# A minibinder against a Xanthomonadales arsenate reductase

Target, arsenate reductase from a Xanthomonadales bacterium: MLTVYGIKQCDTCRKALKWLEAQGIDHRFHDFRVDGLSADLLQNWLGSPYAGKVVNRRSTTWRQLSDEQRQLEGAELVELLLERPTLIKRPVFTRDEIVAIGFKPAELAEL

Starting binder, 86 residues: NLRRRLRRLKRRLRRYDRRAAILTRILEILARLAKRTGSKRVKRAYNRVLKYHDYIVSKGNQTSEAVDEVKEQIRALGGDPDADDQ

Predicted starting complex, target first:
């Protein structure tokens, strides 16, 4: 089962869901704002091969951060991501573990 | 013209960033007021503003990606995407 993590109000997440429907790919959506977001999940993602892609350093939210906040790592970074989930690159696609980050149809078609 | 598109995208990005910053300040005010008063009306307002904030941030993120894409196209043609910057 493919799980898509994101925020419903975000256009990239909506585009990804529409694409998956059109392809007939079974999936479920997990909304950070509605369904929750845990420190354990984020720690797992930050410890995965995708760790370098989890934080969106090109985001509007990143540009709002102080220099000190931009240097946070480990547990402090996890706390920041829980507080400001719009820092997380989305959508995140998982089959138990991350299989892709960001909506790139060519990559998703090979799943 | 790629340079004209880049200038237009950068202006749009600045507008999204400014709007997101305003919405963040509004969210901070509403959060403090909800905590102080316990008002359900204030909490509902907070949630409405939060949804709009998330939408605006998403637009900002997409615009930032579009800026990056145009810069790469300019570089691929041998240009300097930062020629207009101060």

The target site combined helices and loops and was rich in basic residues, including R33, R58, R63 and K89. Binder helix 2 made most of the starting contacts, while helix 1 met target T60 and R63. All structures were predicted, and every effect on binding described here came from computation rather than experiment.

## 1. Position 21

Swapping A to V at position 21, in helix 1, left the modelled interface essentially unchanged. Alanine had only grazed target Q64, whereas the larger valine rested against it. The closer contact brought no evident benefit, and the swap was not kept.

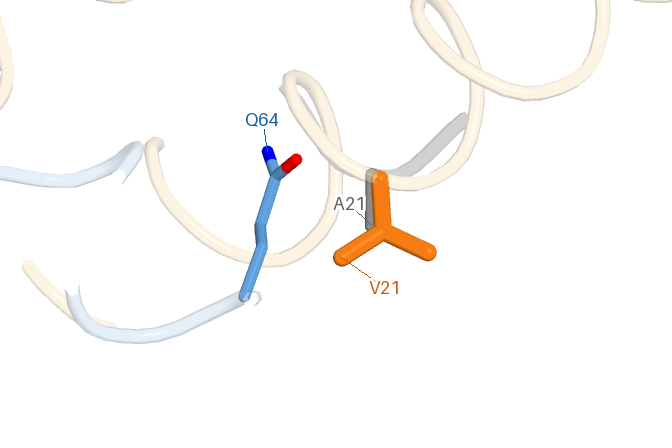
A to V at position 21 near target Q64, with the old side chain gray, the new one orange and target residues blue. In every panel, a dashed line is a polar contact in that particular model; the text counts only contacts that most of the models share.

## 2. Positions 54 and 57

With D to S at position 54 and V to E at position 57, both in helix 2, the candidate scored far below the starting design. Binder D54 had formed a salt bridge with target R33 and lain against I7 and Q9, while binder V57 had contacted target T60 and T86. The candidate could not be placed reliably. Losing the bridge, crowding a charge against the threonines, or both could have been responsible.

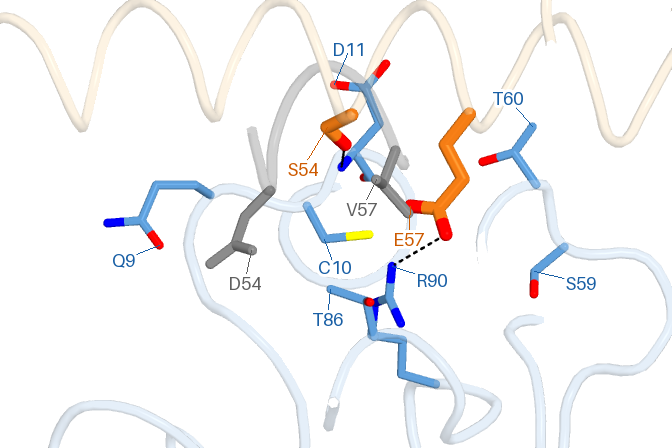
D to S at position 54 and V to E at position 57, with target Q9, C10, T60 and T86.

## 3. Positions 55 and 64

Y to K at position 55 and S to R at position 64, both in helix 2, made the modelled interface deteriorate sharply. Binder Y55 had skimmed target Q9 and D11, and binder S64 had hydrogen-bonded to the backbone of target R58. No dependable binding mode emerged. A long cation may fit poorly beside target R58, although neither swap was tested alone.

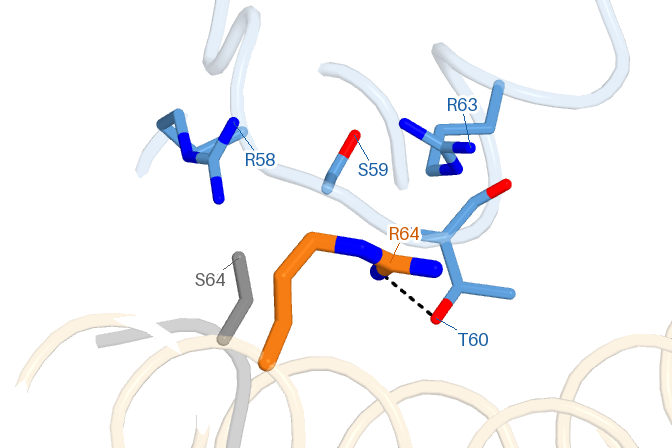
S to R at position 64, with target R58, S59, T60 and R63.

## 4. Position 59

The candidate with K to R at position 59, in helix 2, scored level with the starting design and was not kept. The lysine's salt bridge to target D11 gave way to a glancing contact, while binder D68 settled against target R58. That bridge therefore seemed dispensable, at least with the positive charge retained.

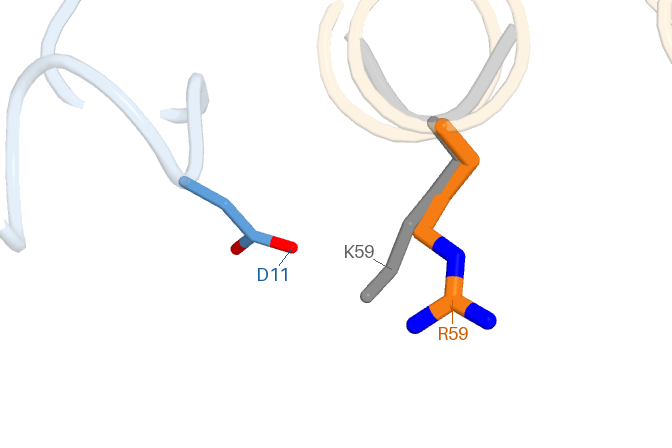
K to R at position 59, with target D11.

## 5. Positions 55 and 65

Combining Y to L at position 55 with E to A at position 65, in helix 2, put the candidate far below the starting design. Its placement on the target was uncertain. Binder Y55 had made only faint contacts, whereas binder E65 had paired with target K89. Removing that salt bridge was a plausible, unisolated cause.

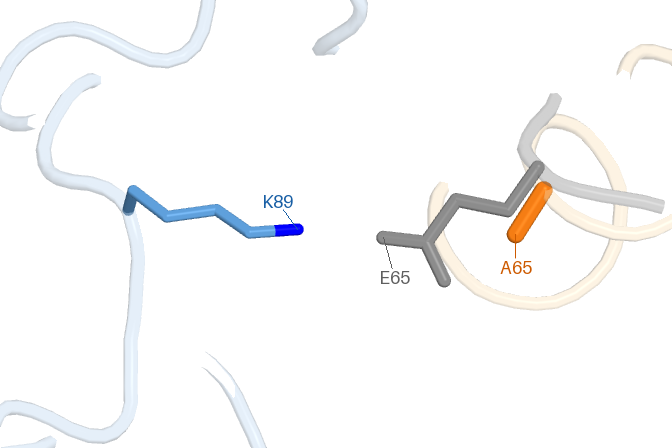
E to A at position 65, overlaid on the earlier design's pose, with target K89.

## 6. Position 58

The modelled interface deteriorated with S to L at position 58, in helix 2. Serine had sat against target C10 and hydrogen-bonded to the backbone of D11. Leucine touched target Q9 and C10 but had no hydroxyl to make that bond. Binder A20 gained a backbone hydrogen bond to target Q64, but binder D17, K51 and D54 lost interactions with target T60, Q9 and I7, respectively. The added bulk probably disturbed a close fit.

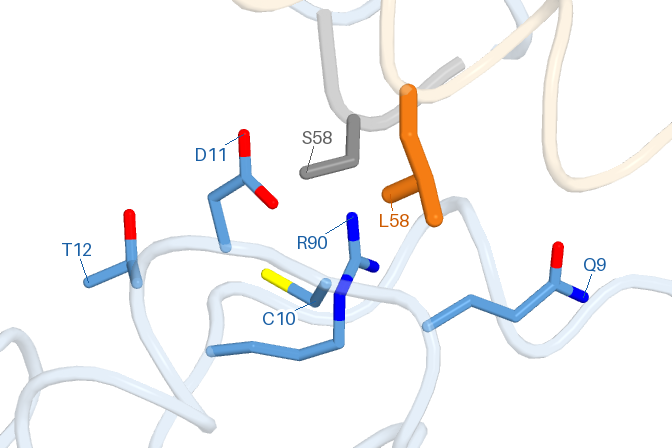
S to L at position 58, with target Q9, C10 and D11.

## 7. Positions 13 and 58

A candidate carrying L to D at position 13, in helix 1, and S to Q at position 58 scored far below the starting design. No trustworthy arrangement of the complex was found. Aspartate removed the nonpolar surface that binder L13 had laid against target R63. Glutamine, like leucine before it, may have been too large for the serine's place beside target C10.

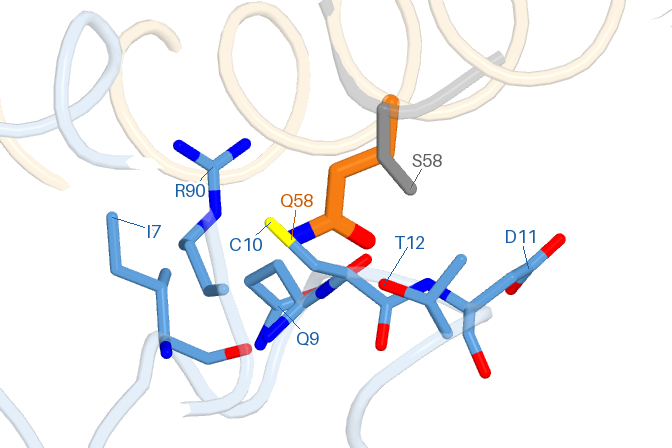
S to Q at position 58, overlaid on the earlier design's pose, with target C10, D11 and T12.

## 8. Position 61

With N to D at position 61, in helix 2, the modelled interface improved, and this candidate became the best design so far. Aspartate kept the asparagine's contact with target S59 and its hydrogen bond to the T60 backbone, and added a salt bridge to target R90. Binder T24 and the A20 backbone also gained hydrogen bonds to target Q64, as did binder Q62 to target K15. The likely advantage was a complementary charge with almost no change in shape.

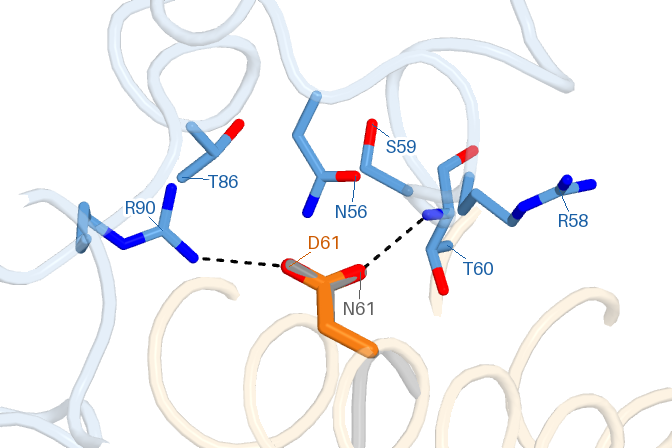
N to D at position 61, with target S59, T60 and R90.

## 9. Positions 28 and 62

E to R at position 28, in helix 1, and Q to T at position 62, in helix 2, made little difference against the best design so far and were not kept. Position 28, previously without a persistent contact, now brought a positive charge near target R84. Threonine lost the glutamine's hydrogen bond to target K15 and only brushed T12. Binder D17 loosened against target R63, and the bond from binder A20 to target Q64 disappeared. These unfavorable-looking changes did not explain the even result.

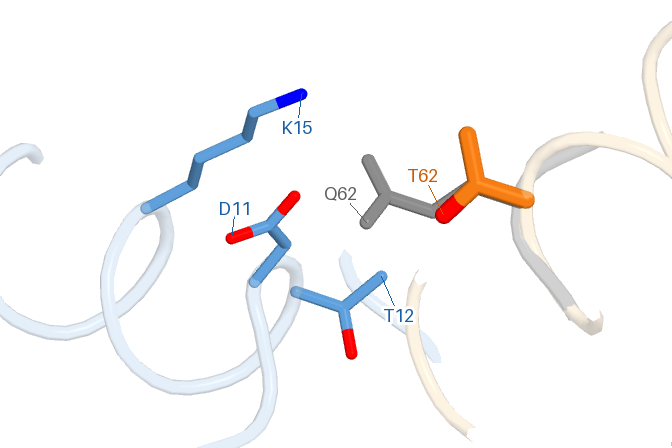
Q to T at position 62, with target D11, T12 and K15.

## 10. Positions 54 and 57

The modelled interface deteriorated severely with D to H at position 54 and V to P at position 57. The binder could not be positioned with confidence. Histidine removed the acid facing target R33, and proline, which lacks a backbone NH, may have distorted helix 2 opposite target T60 and T86.

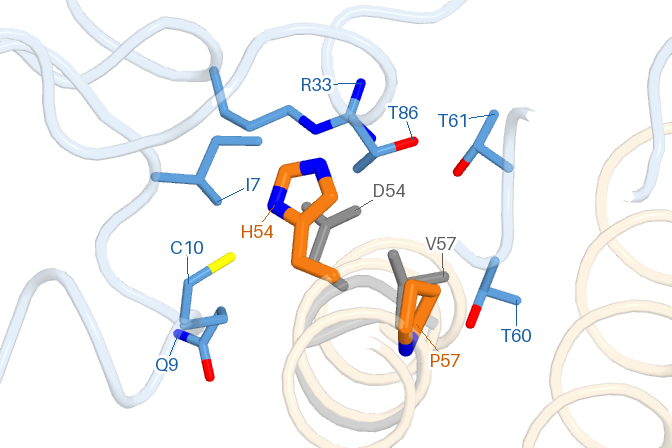
D to H at position 54 and V to P at position 57, overlaid on the earlier design's pose, with target R33, T60 and T86.

## 11. Position 55

Y to R at position 55 scored on a par with the best design so far and was not adopted. Arginine lay more firmly against target Q9 than tyrosine had. The aromatic ring thus appeared unnecessary, and the tolerance of a cation here cast more suspicion on the position 64 swap in candidate 3.

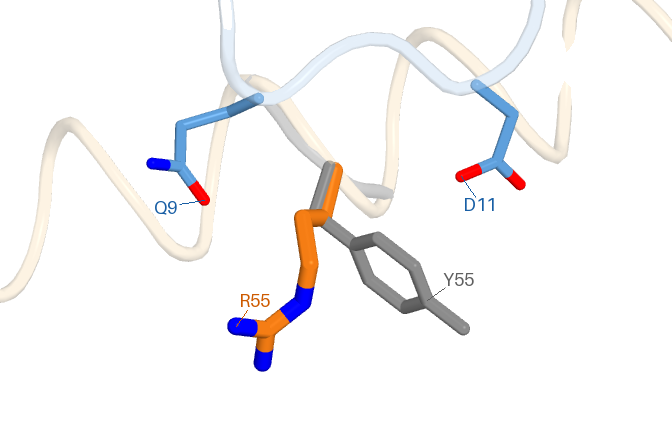
Y to R at position 55, with target Q9 and D11.

## 12. Positions 54 and 59

Pairing D to V at position 54 with K to H at position 59 left the candidate far below the best design so far, with no reliable docking geometry. The swaps removed the charged partners of target R33 and D11. Since candidate 4 had lost the D11 bridge harmlessly, position 54 was the likelier cause.

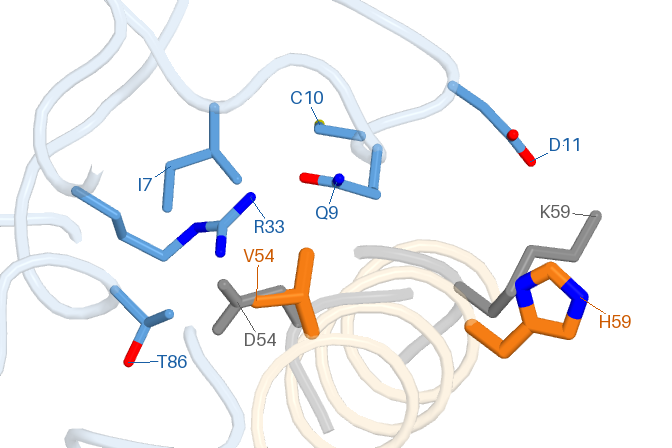
D to V at position 54 and K to H at position 59, with target I7, D11 and R33.

## 13. Positions 57 and 62

V to L at position 57 and Q to Y at position 62 scored below the best design so far. Leucine preserved the contacts with target T60 and T86, but tyrosine gave up target T12 and the hydrogen bond to K15. Binder D17 and A20 also lost contacts with target R63 and Q64. Candidate 9 had tolerated similar losses, so added bulk at either position may have mattered more.

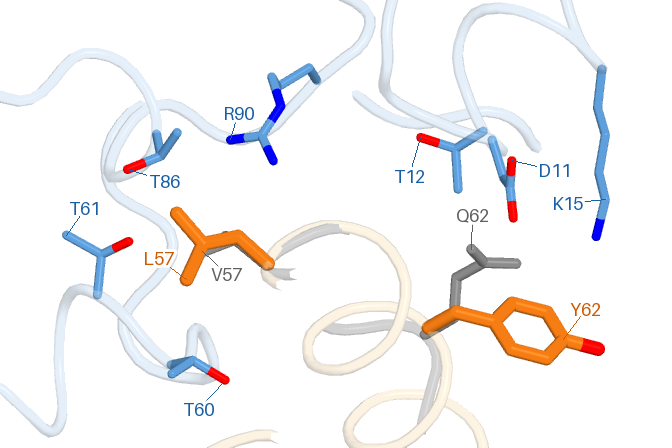
V to L at position 57 and Q to Y at position 62, with target T12, K15, T60 and T86.

## 14. Positions 17 and 53

After D to E at position 17, in helix 1, and H to L at position 53, in helix 2, the modelled interface deteriorated greatly. Glutamate retained both the close contact and the salt bridge with target R63. Leucine lost only the histidine's light touch on target R33 and T86. The contacts did not account for so large a decline.

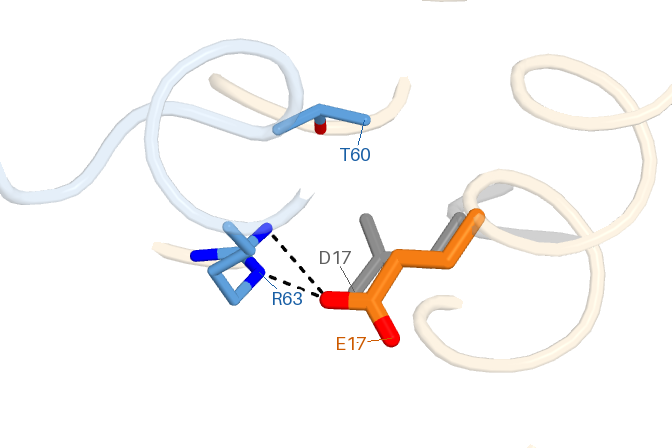
D to E at position 17, with target T60 and R63.

## 15. Position 1

The modelled interface held steady with N to S at position 1, and the swap was not retained. Neither residue, at the binder's N-terminal tip, engaged the target consistently. Binder D17 eased away from target R63 without apparent cost.

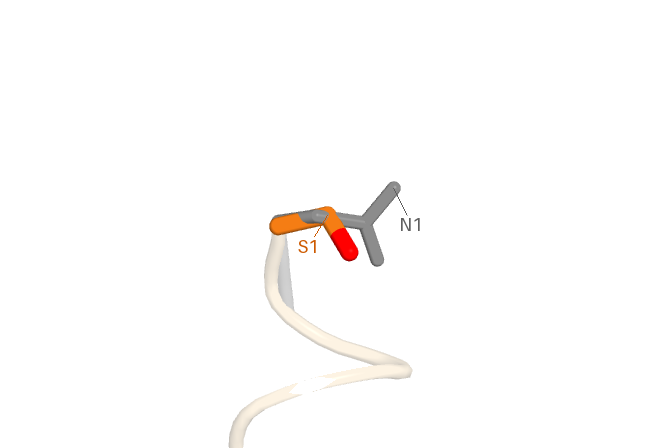
N to S at position 1, with no target residue near enough to be drawn.

## 16. Positions 21 and 57

The candidate with A to K at position 21 and V to A at position 57 scored above the best design so far and replaced it. Lysine, like the alanine it replaced, only grazed target Q64, and binder A20 lost its bond to that residue. At position 57, alanine kept the contact with target T86 but not T60. A smaller side chain may have let helix 2 seat more comfortably, but the contacts showed no clear gain and neither swap was isolated.

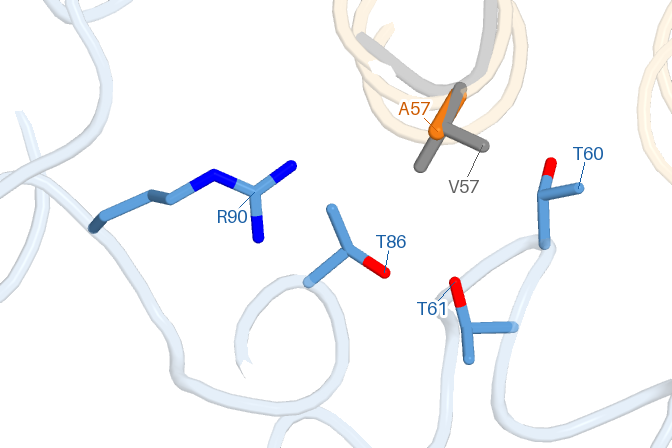
V to A at position 57, with target T60, T61, T86 and R90.

## 17. Positions 54 and 55

D to L at position 54 and Y to N at position 55 caused a large deterioration of the modelled interface. The binder shifted: leucine met target Q9 and C10 instead of I7 and R33, and asparagine made no lasting contact. Binder N47 and L50 reached target Q9, while binder K51 approached the like-charged target R14. Binder A57 left target T86, and binder S58 left target C10 and D11. This suggested that the bridge to R33 had helped hold the helix in register.

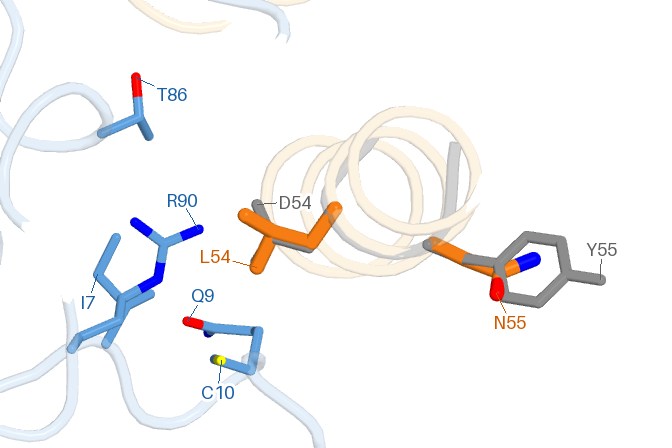
D to L at position 54 and Y to N at position 55, with the old binder overlaid on the new pose, near target Q9, C10 and T86.

## 18. Position 24

With T to E at position 24, in helix 1, the candidate fell below the best design so far. Threonine had hydrogen-bonded to target Q64, whereas glutamate only skimmed Q64 and R84 and formed no salt bridge. Binder D54 regained contact with target Q9, which apparently did not offset the lost bond.

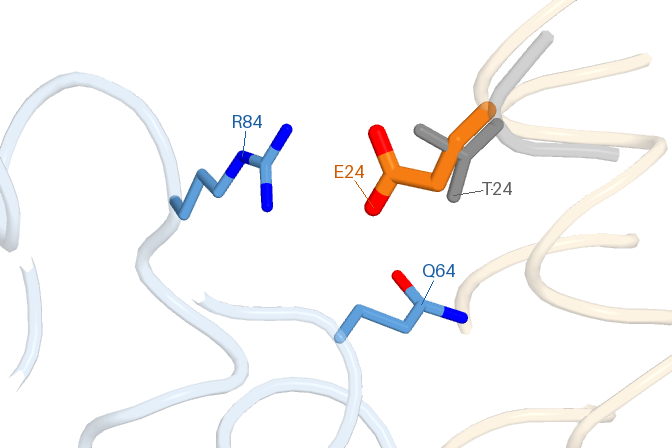
T to E at position 24, with target Q64 and R84.

## 19. Positions 16 and 55

Y to Q at position 16, in helix 1, and Y to R at position 55 roughly matched the best design so far and were not kept. Glutamine lost the tyrosine's faint contact with target T60. Arginine hydrogen-bonded to target Q9 but lay near the positive target R14. Binder A57 moved from target T86 to T60, which gained backbone hydrogen bonds with binder A57 and D61 but lost its bond to binder D17. The gains and losses may have cancelled.

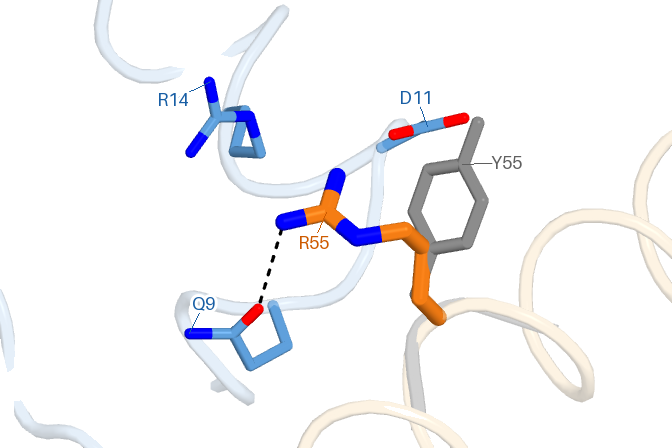
Y to R at position 55, with target Q9, D11 and R14.

## The final design

Candidate 16 was the overall best, carrying A to K at position 21, V to A at position 57 and N to D at position 61. It scored far above the starting design, and its interface was predicted with confidence.

Final sequence: NLRRRLRRLKRRLRRYDRRAKILTRILEILARLAKRTGSKRVKRAYNRVLKYHDYIASKGDQTSEAVDEVKEQIRALGGDPDADDQ

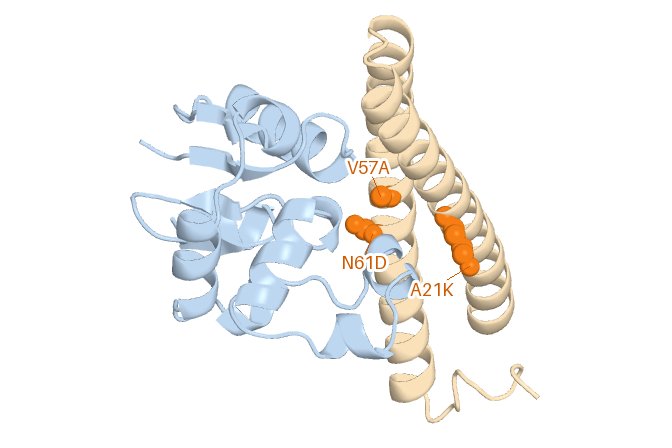
The whole final complex, with the target pale blue, the binder pale orange and side chains that differ from the start as orange spheres.

## What this target wants from a binder

The predictions favored acids placed opposite the target's basic residues: binder D17 at target R63, D54 at R33, D61 at R90, E65 at K89 and D68 at R58. Position 61 gave the cleanest evidence, from a single swap. Every candidate lacking D54 scored far lower, though each carried a second swap.

Between these charges, the predictions favored small side chains: serine at 58 and probably at 64 to bond to the target backbone, alanine at 57 against target T86, and threonine at 24 to bond to target Q64. Binder L13 and L50 supplied nonpolar surface against target R63 and R33. Positions 1, 16, 21, 28, 55, 59 and 62 each tolerated at least one substitution.

The predictions argued against bulk at 58 and, less directly, against large residues or proline at 57, arginine at 64, and loss of the acids at 54 and 65. Extra negative charge was not favored everywhere: glutamate at 24 formed no salt bridge and scored below threonine.